# Editing a minibinder against a Bacteroidales dihydroorotase domain-containing protein

A loop arginine stands out in this binding site as the only positive side chain among many aspartates and glutamates. The target is a dihydroorotase bacterial domain-containing protein from Bacteroidales, and the sequence shown may be one domain of it.

Target sequence: MKNKISAAFAALCLTVSPLEAQDLKTTTWSSFGVSFKAPSDITIEDDSEEGYIVSTPTYYITVQLLEGEGLKRSELASELKNIATDDEITEQSSVTEFELPQFYGVRLQGICDTEQCLYSYLLAKDESCGFYVSITYREKNDKKPEDILNSFKLEE

Starting binder: DAEDLARRAEIAAYFLQIQLRRIRRLAARGGEGAREEAARIAPQFRRLRARLRERLEELRELGRDDEEAAYEYRRIVEKYPEVLRVQ

Computed backbone of the complex, before any changes:
Amino acid sequence: MKNKISAAFAALCLTVSPLEAQDLKTTTWSSFGVSFKAPSDITIEDDSEEGYIVSTPTYYITVQLLEGEGLKRSELASELKNIATDDEITEQSSVTEFELPQFYGVRLQGICDTEQCLYSYLLAKDESCGFYVSITYREKNDKKPEDILNSFKLEE
Amino acid sequence: DAEDLARRAEIAAYFLQIQLRRIRRLAARGGEGAREEAARIAPQFRRLRARLRERLEELRELGRDDEEAAYEYRRIVEKYPEVLRVQ
């Protein structure tokens, strides 16, 4: 393996990689005791009983209580598809089911106007509460929105 | 920083457009559940629109001495006129 090529490639990767590996930090919607991790440079756009909204130059993260008494795990995927369609999300992915320690989740990705978006419903496993989460971002291959979504937890 | 301000304003404007569509769908549907949901969304919509207007004013001010900021201001206002004109 050529030393000159390896050294140049490593230096370039180091220059780019540290910026992309910035740690996420916890933020909390105190009204409902739910938290998630986001880039440390957030601005709180709204912190009320109506919702929790934070933003960075790149991300716009919204959290709301999930509507509808008695919404069950089996209904999450179809309801998420309905709201994504109502919001005119284009190039929608299929709905993906996932699980966090405290939540059953469904998510989809798509295009919100000219932006990427990740839509999700999270239902607490004891069915005491649920959250509707949306994350708007720029780059299709950005993995941080999924990391943010996967960090959701209920504070006790 | 003008770039940061412009990006946050544009994303916020898009979110408000989504909220406006939701409010309009609820109004067309009617009924007690739709009215309750609209009543929940409308105060948040108004607060976020006020914040957006503040950011756009800041961007406009920066545009007096920064051509990129001036371009971004006009582009955002022209892209999301309905959100900014709704009362």

The binder has 87 residues and meets the target mainly through its first two helices, with a smaller contribution from helix 3 and the loop after it. All structures and outcomes here come from computer predictions of the interface, not from measurements. Each trial edits the running best and is compared with it. Target residues are always identified as such, and all others belong to the binder.

1. What does R22->G + R47->G do to the starting design? Predicted affinity falls sharply, and the start remains the running best. R22 in helix 1 loses its salt bridge to target D87, while R47 in helix 2 loses salt bridges to target D46 and E50 and a hydrogen bond to target S48. Neither glycine makes a lasting contact, and the binder shifts. Lost charge pairing and glycine's tendency to loosen helices may both contribute.

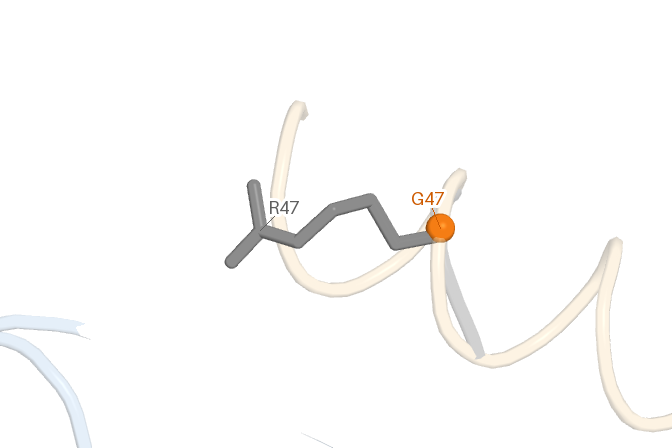
R47->G, with the old binder laid onto the new pose, has no target residue near enough to draw; close-ups show old side chains in gray, new ones in orange and target residues in blue. Here and below, any dashes link polar atoms that lie close in one sampled model; the description keeps to bonds found in a majority of the models.

2. How does R22->L + R51->Y fare? It ranks far lower and is set aside. The edits remove the arginines that pair with target D87 from helix 1 and target E45 from helix 2. The variant cannot be placed reliably on the target, so its contacts are unknown, although losing positive charge against an acidic surface is a plausible cause.

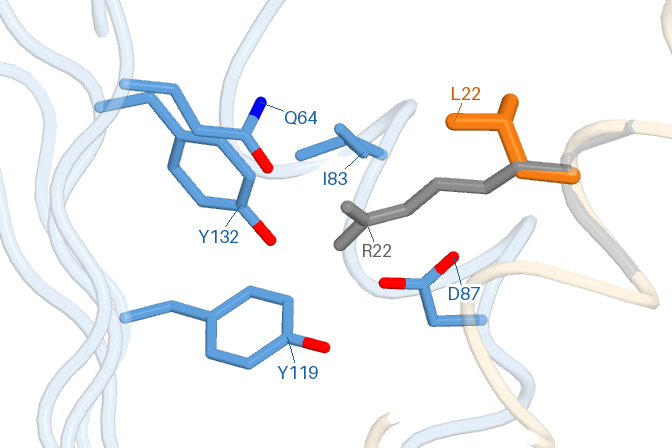
R22->L, with the variant laid onto the earlier pose, near target Q64, I83, D87, Y119 and Y132.

3. What follows from R7->F in helix 1? Predicted binding is improved, and the edit is carried forward. The arginine lies against target R138, positive beside positive. Phenylalanine keeps that contact and also nestles among target P57, T58, Y59, Y60, E115 and T136, while nearby E3 gains a salt bridge to target R138. The ring probably helps both by filling a pocket and by relieving repulsion.

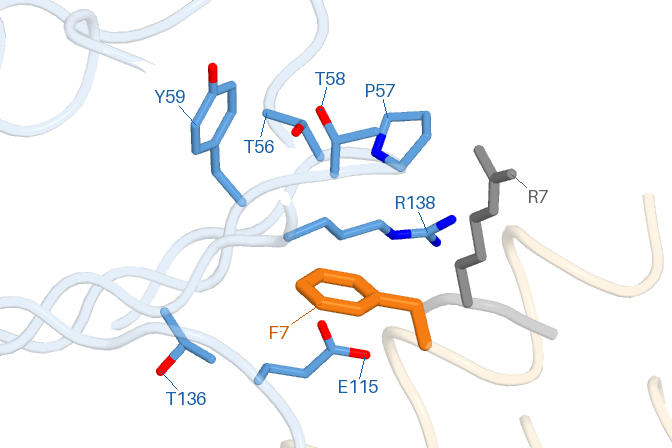
R7->F among target P57, T58, Y59, E115, T136 and R138.

4. Where does E10->N + R51->W rank? It falls far below the running best and is dropped. In helix 1, N10 replaces a like-charge contact with a hydrogen bond to target D113. In helix 2, W51 touches and hydrogen-bonds to target E45, but the arginine's salt bridge is gone. That loss may outweigh the new bonds, though the two edits cannot be separated here.

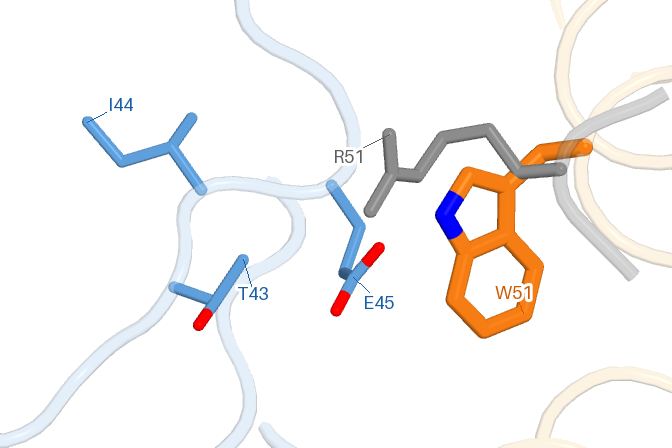
R51->W beside target T43, I44 and E45.

5. What is the effect of R40->S + K79->Y? The modelled interface deteriorates, so neither edit is kept. R40 in helix 2 gives up a salt bridge to target E67, and K79 in helix 3 gives up one to target D113. The serine only grazes target E50, and the tyrosine only grazes target D113, which seems too little compensation.

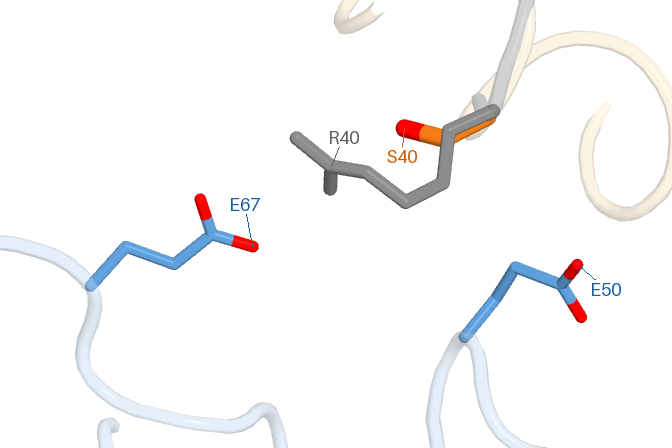
R40->S with target E50 and E67.

6. How does the design respond to Y14->F? Predicted binding is essentially unchanged, and tyrosine stays. Without its hydroxyl, this helix 1 ring loses a hydrogen bond to the backbone of target D87, but it still rests on target C112 and D113 and now meets target I89. The ring appears to matter more than the hydroxyl.

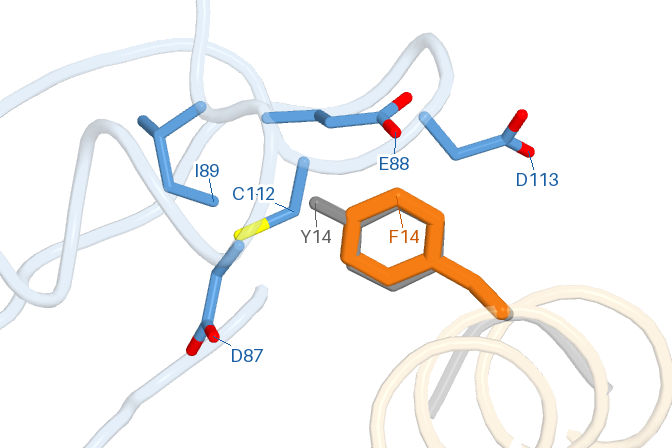
Y14->F with target D87, E88, I89, C112 and D113.

7. What happens with R51->E? The variant is expected to be a much weaker binder and is discarded. The salt bridge from helix 2 to target E45 becomes an encounter between two negative charges. This lone edit supports the idea that position 51 needs a positive side chain, which also fits trials 2 and 4.

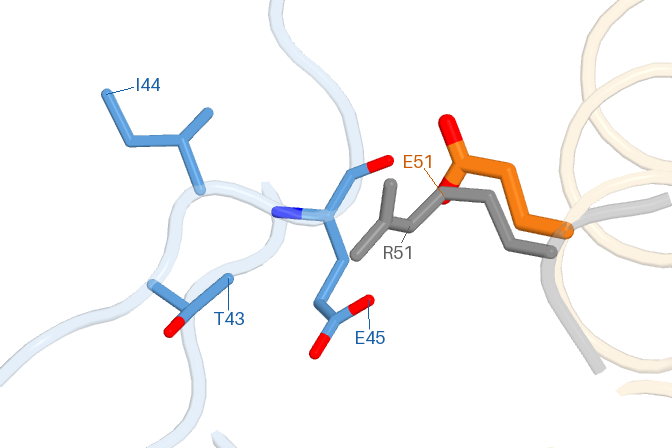
R51->E beside target T43, I44 and E45.

8. What comes of F7->Y + K79->N? Predicted binding is greatly reduced, and the running best stands. Y7 hydrogen-bonds to the backbone of target T58 but loses the phenylalanine's packing against target Y59, Y60 and T136. N79 has no stable contact to replace the salt bridge to target D113. On this trial alone, either edit could be responsible.

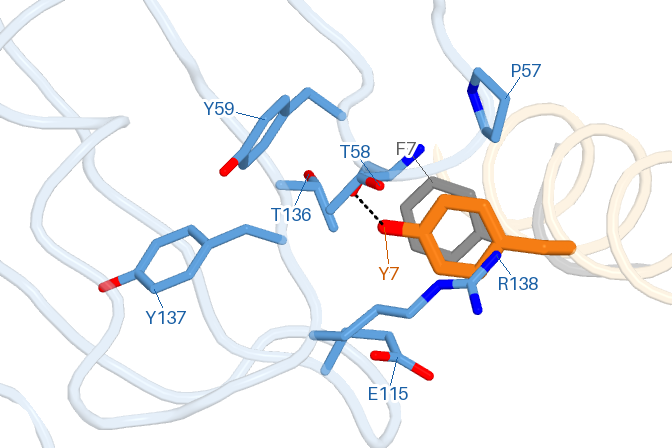
F7->Y among target P57, T58, Y59, E115, T136, Y137 and R138.

9. How does I11->A in helix 1 compare? It ranks about level and is not adopted. Isoleucine reaches target Y60, E115 and T136, whereas alanine touches only target Y60. The extra bulk seems dispensable, although a new contact between F15 and target I53 may offset some of the loss.

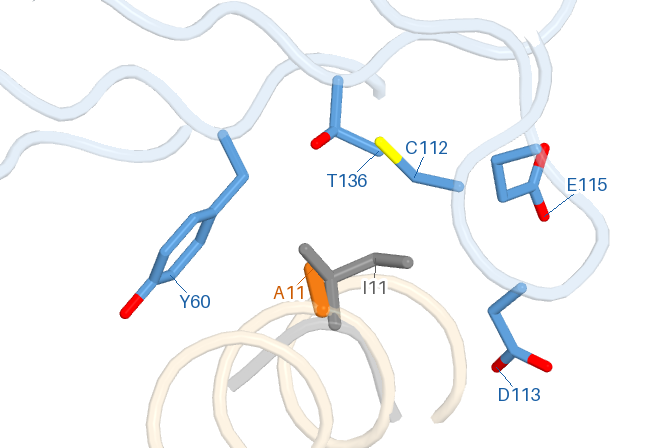
I11->A near target Y60, E115 and T136.

10. What does L48->E bring? Predicted affinity falls, so leucine is retained. Both side chains reach from helix 2 to target I53, but glutamate also brings a negative charge close to target D46. Repulsion, along with the cost of placing a charge against a hydrophobic side chain, is the likely reason.

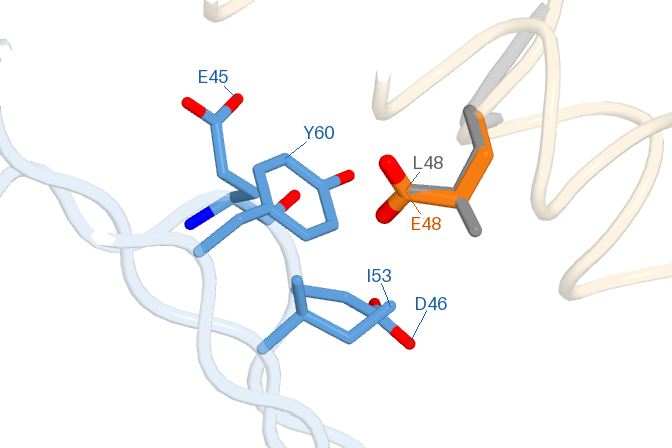
L48->E with target E45, D46, I53 and Y60.

11. How does D4->G turn out? It ranks higher and joins F7 in the running best. Near the start of helix 1, aspartate leans on target P57, which glycine hardly reaches, and E3 loses a backbone hydrogen bond to target R138. These contacts do not explain the gain.

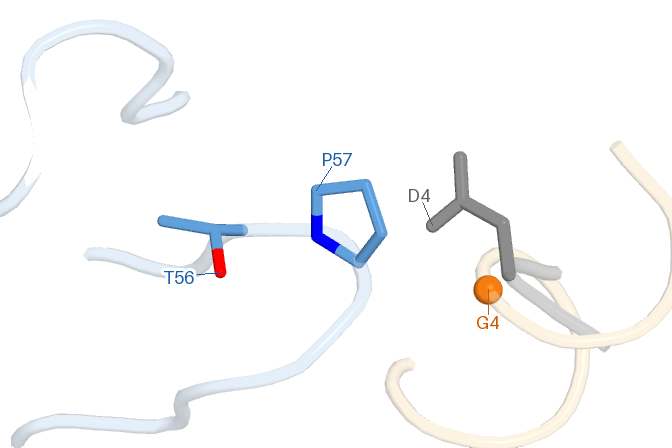
D4->G beside target T56 and P57.

12. What does F7->Y do by itself? Predicted affinity falls steeply, and phenylalanine stays. Tyrosine makes hydrogen bonds to the backbone of target T58, T136 and Y137, yet loses the packing against target Y60 and T136. The hydroxyl may unseat the ring or be costly to bury, so added hydrogen bonds need not mean a better fit. This edit could also account for much of trial 8.

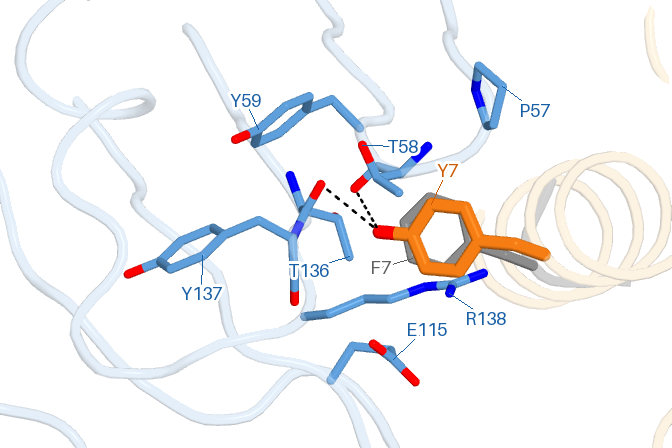
F7->Y with target P57, T58, Y59, E115, T136, Y137 and R138.

13. What is the result of E3->P? Predicted binding holds about steady, and the edit is left out. The salt bridge to target R138 disappears, and proline finds no lasting partner. That bridge apparently adds little, and proline is often tolerated in the first turn of a helix.

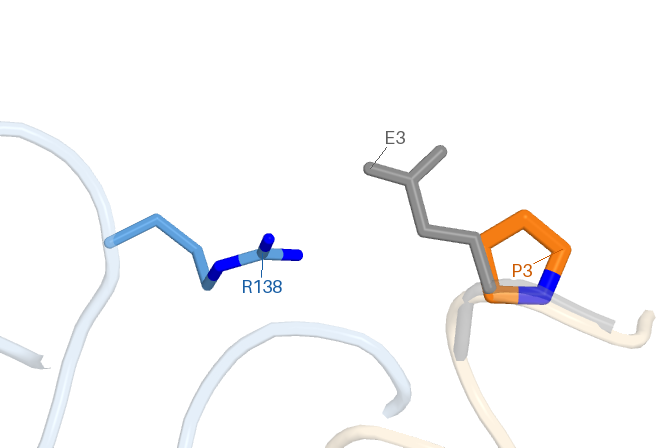
E3->P with target R138.

14. Where does F7->R leave the design? The modelled interface deteriorates markedly, so the running best is unchanged. The restored arginine gives up the ring's broad pocket contacts and touches only target R138, again setting like charges together. This mirrors trial 3, now with G4 present.

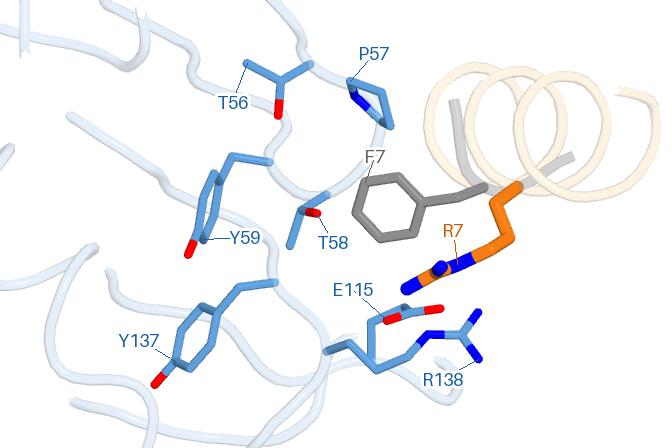
F7->R near target P57, T58, Y59, E115 and R138.

15. How does R55->A in helix 2 fare? Predicted affinity scarcely moves, and arginine is retained. Alanine loses the salt bridge to target E45, but R8 forms a new one with that glutamate, and R51 is still present. These other partners may explain why position 55 is more forgiving than position 51.

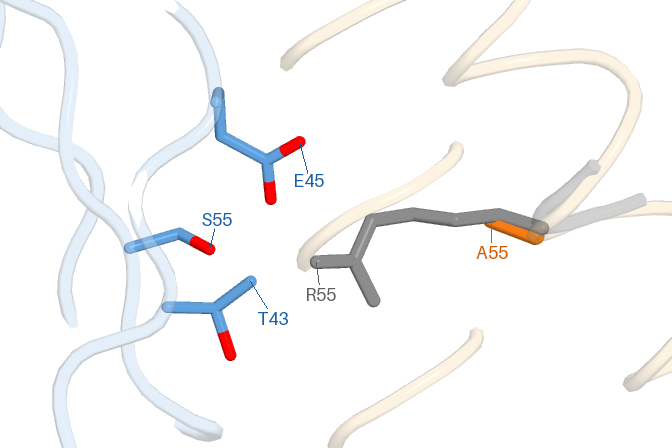
R55->A with target T43, E45 and S55.

16. What follows from K79->L? The design ranks about the same, and lysine stays. Leucine merely brushes target D113 where lysine forms a salt bridge, while elsewhere R22 gains a bridge to target D87. The helix 3 charge pair looks dispensable, which suggests, without proving, that the accompanying edits drive the losses in trials 5 and 8.

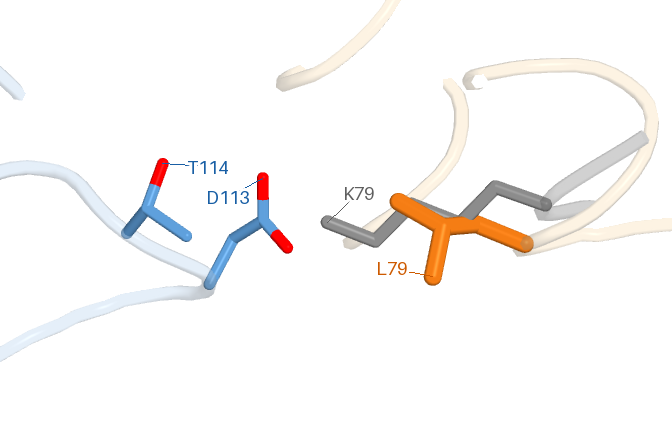
K79->L beside target D113 and T114.

17. What does P43->R + Q44->L do in helix 2? The modelled interface improves, and both edits enter the running best. Proline has no regular target contact, whereas R43 forms a salt bridge with target E50. L44 trades glutamine's hydrogen bond to target D46 for packing against it, and still touches target E50. Meanwhile F15 moves from target Y60 to target I53, T62 and Q64. The new charge pair, the altered packing and the removal of a proline from a helix may all help, but neither edit is tested alone.

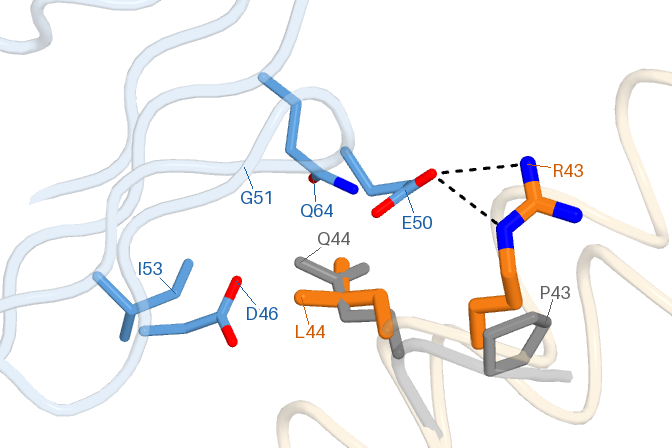
P43->R + Q44->L with target D46, E50, I53 and Q64.

18. How does Y14->F behave in this new setting? Predicted binding is again about the same, and tyrosine is kept. As in trial 6, the hydrogen bond to the backbone of target D87 goes, while the ring stays against target C112 and D113 and adds target I89. The hydroxyl seems optional in both settings.

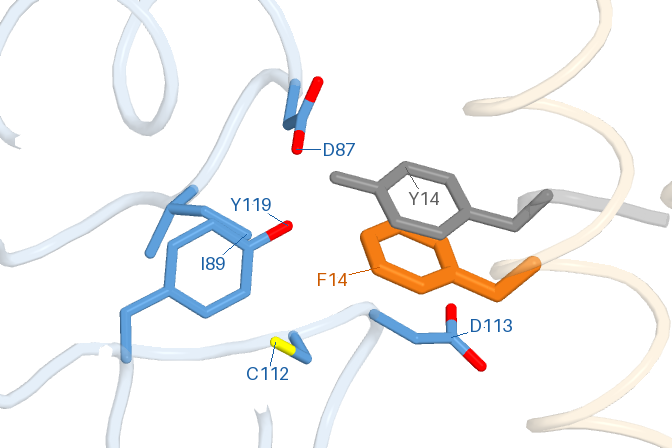
Y14->F with target D87, I89, C112, D113 and Y119.

The overall best design carries D4->G + R7->F + P43->R + Q44->L. It ranks far higher than the start, and its interface is predicted with confidence.

Final binder: DAEGLAFRAEIAAYFLQIQLRRIRRLAARGGEGAREEAARIARLFRRLRARLRERLEELRELGRDDEEAAYEYRRIVEKYPEVLRVQ

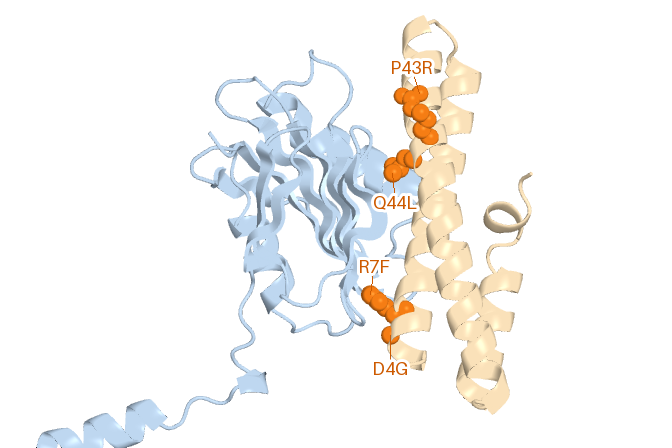
The whole final complex, with the target pale blue, the binder pale orange and side chains that differ from the start as orange spheres.

Against this target, the predictions favor a nonpolar aromatic anchor on helix 1 and positive charge along helix 2. Position 7 is best served by phenylalanine, seated between target residues P57 to Y60 and target R138, while tyrosine and arginine both rank far lower. Position 51 favors arginine opposite target E45, and position 48 favors leucine over glutamate against target I53. R43 and L44 are favored as a pair near target D46 and E50, and glycine is preferred to aspartate at position 4 for no evident structural reason.

R22, R40 and R47 are sensible to keep, although they are only ever replaced alongside another edit. There is more freedom at positions 3, 11, 55 and 79, and in the hydroxyl of Y14, where single edits leave predicted binding much the same. The predictions argue against a polar or charged group in the position 7 pocket, an acid facing target E45 or D46, and the removal of several salt bridges at once.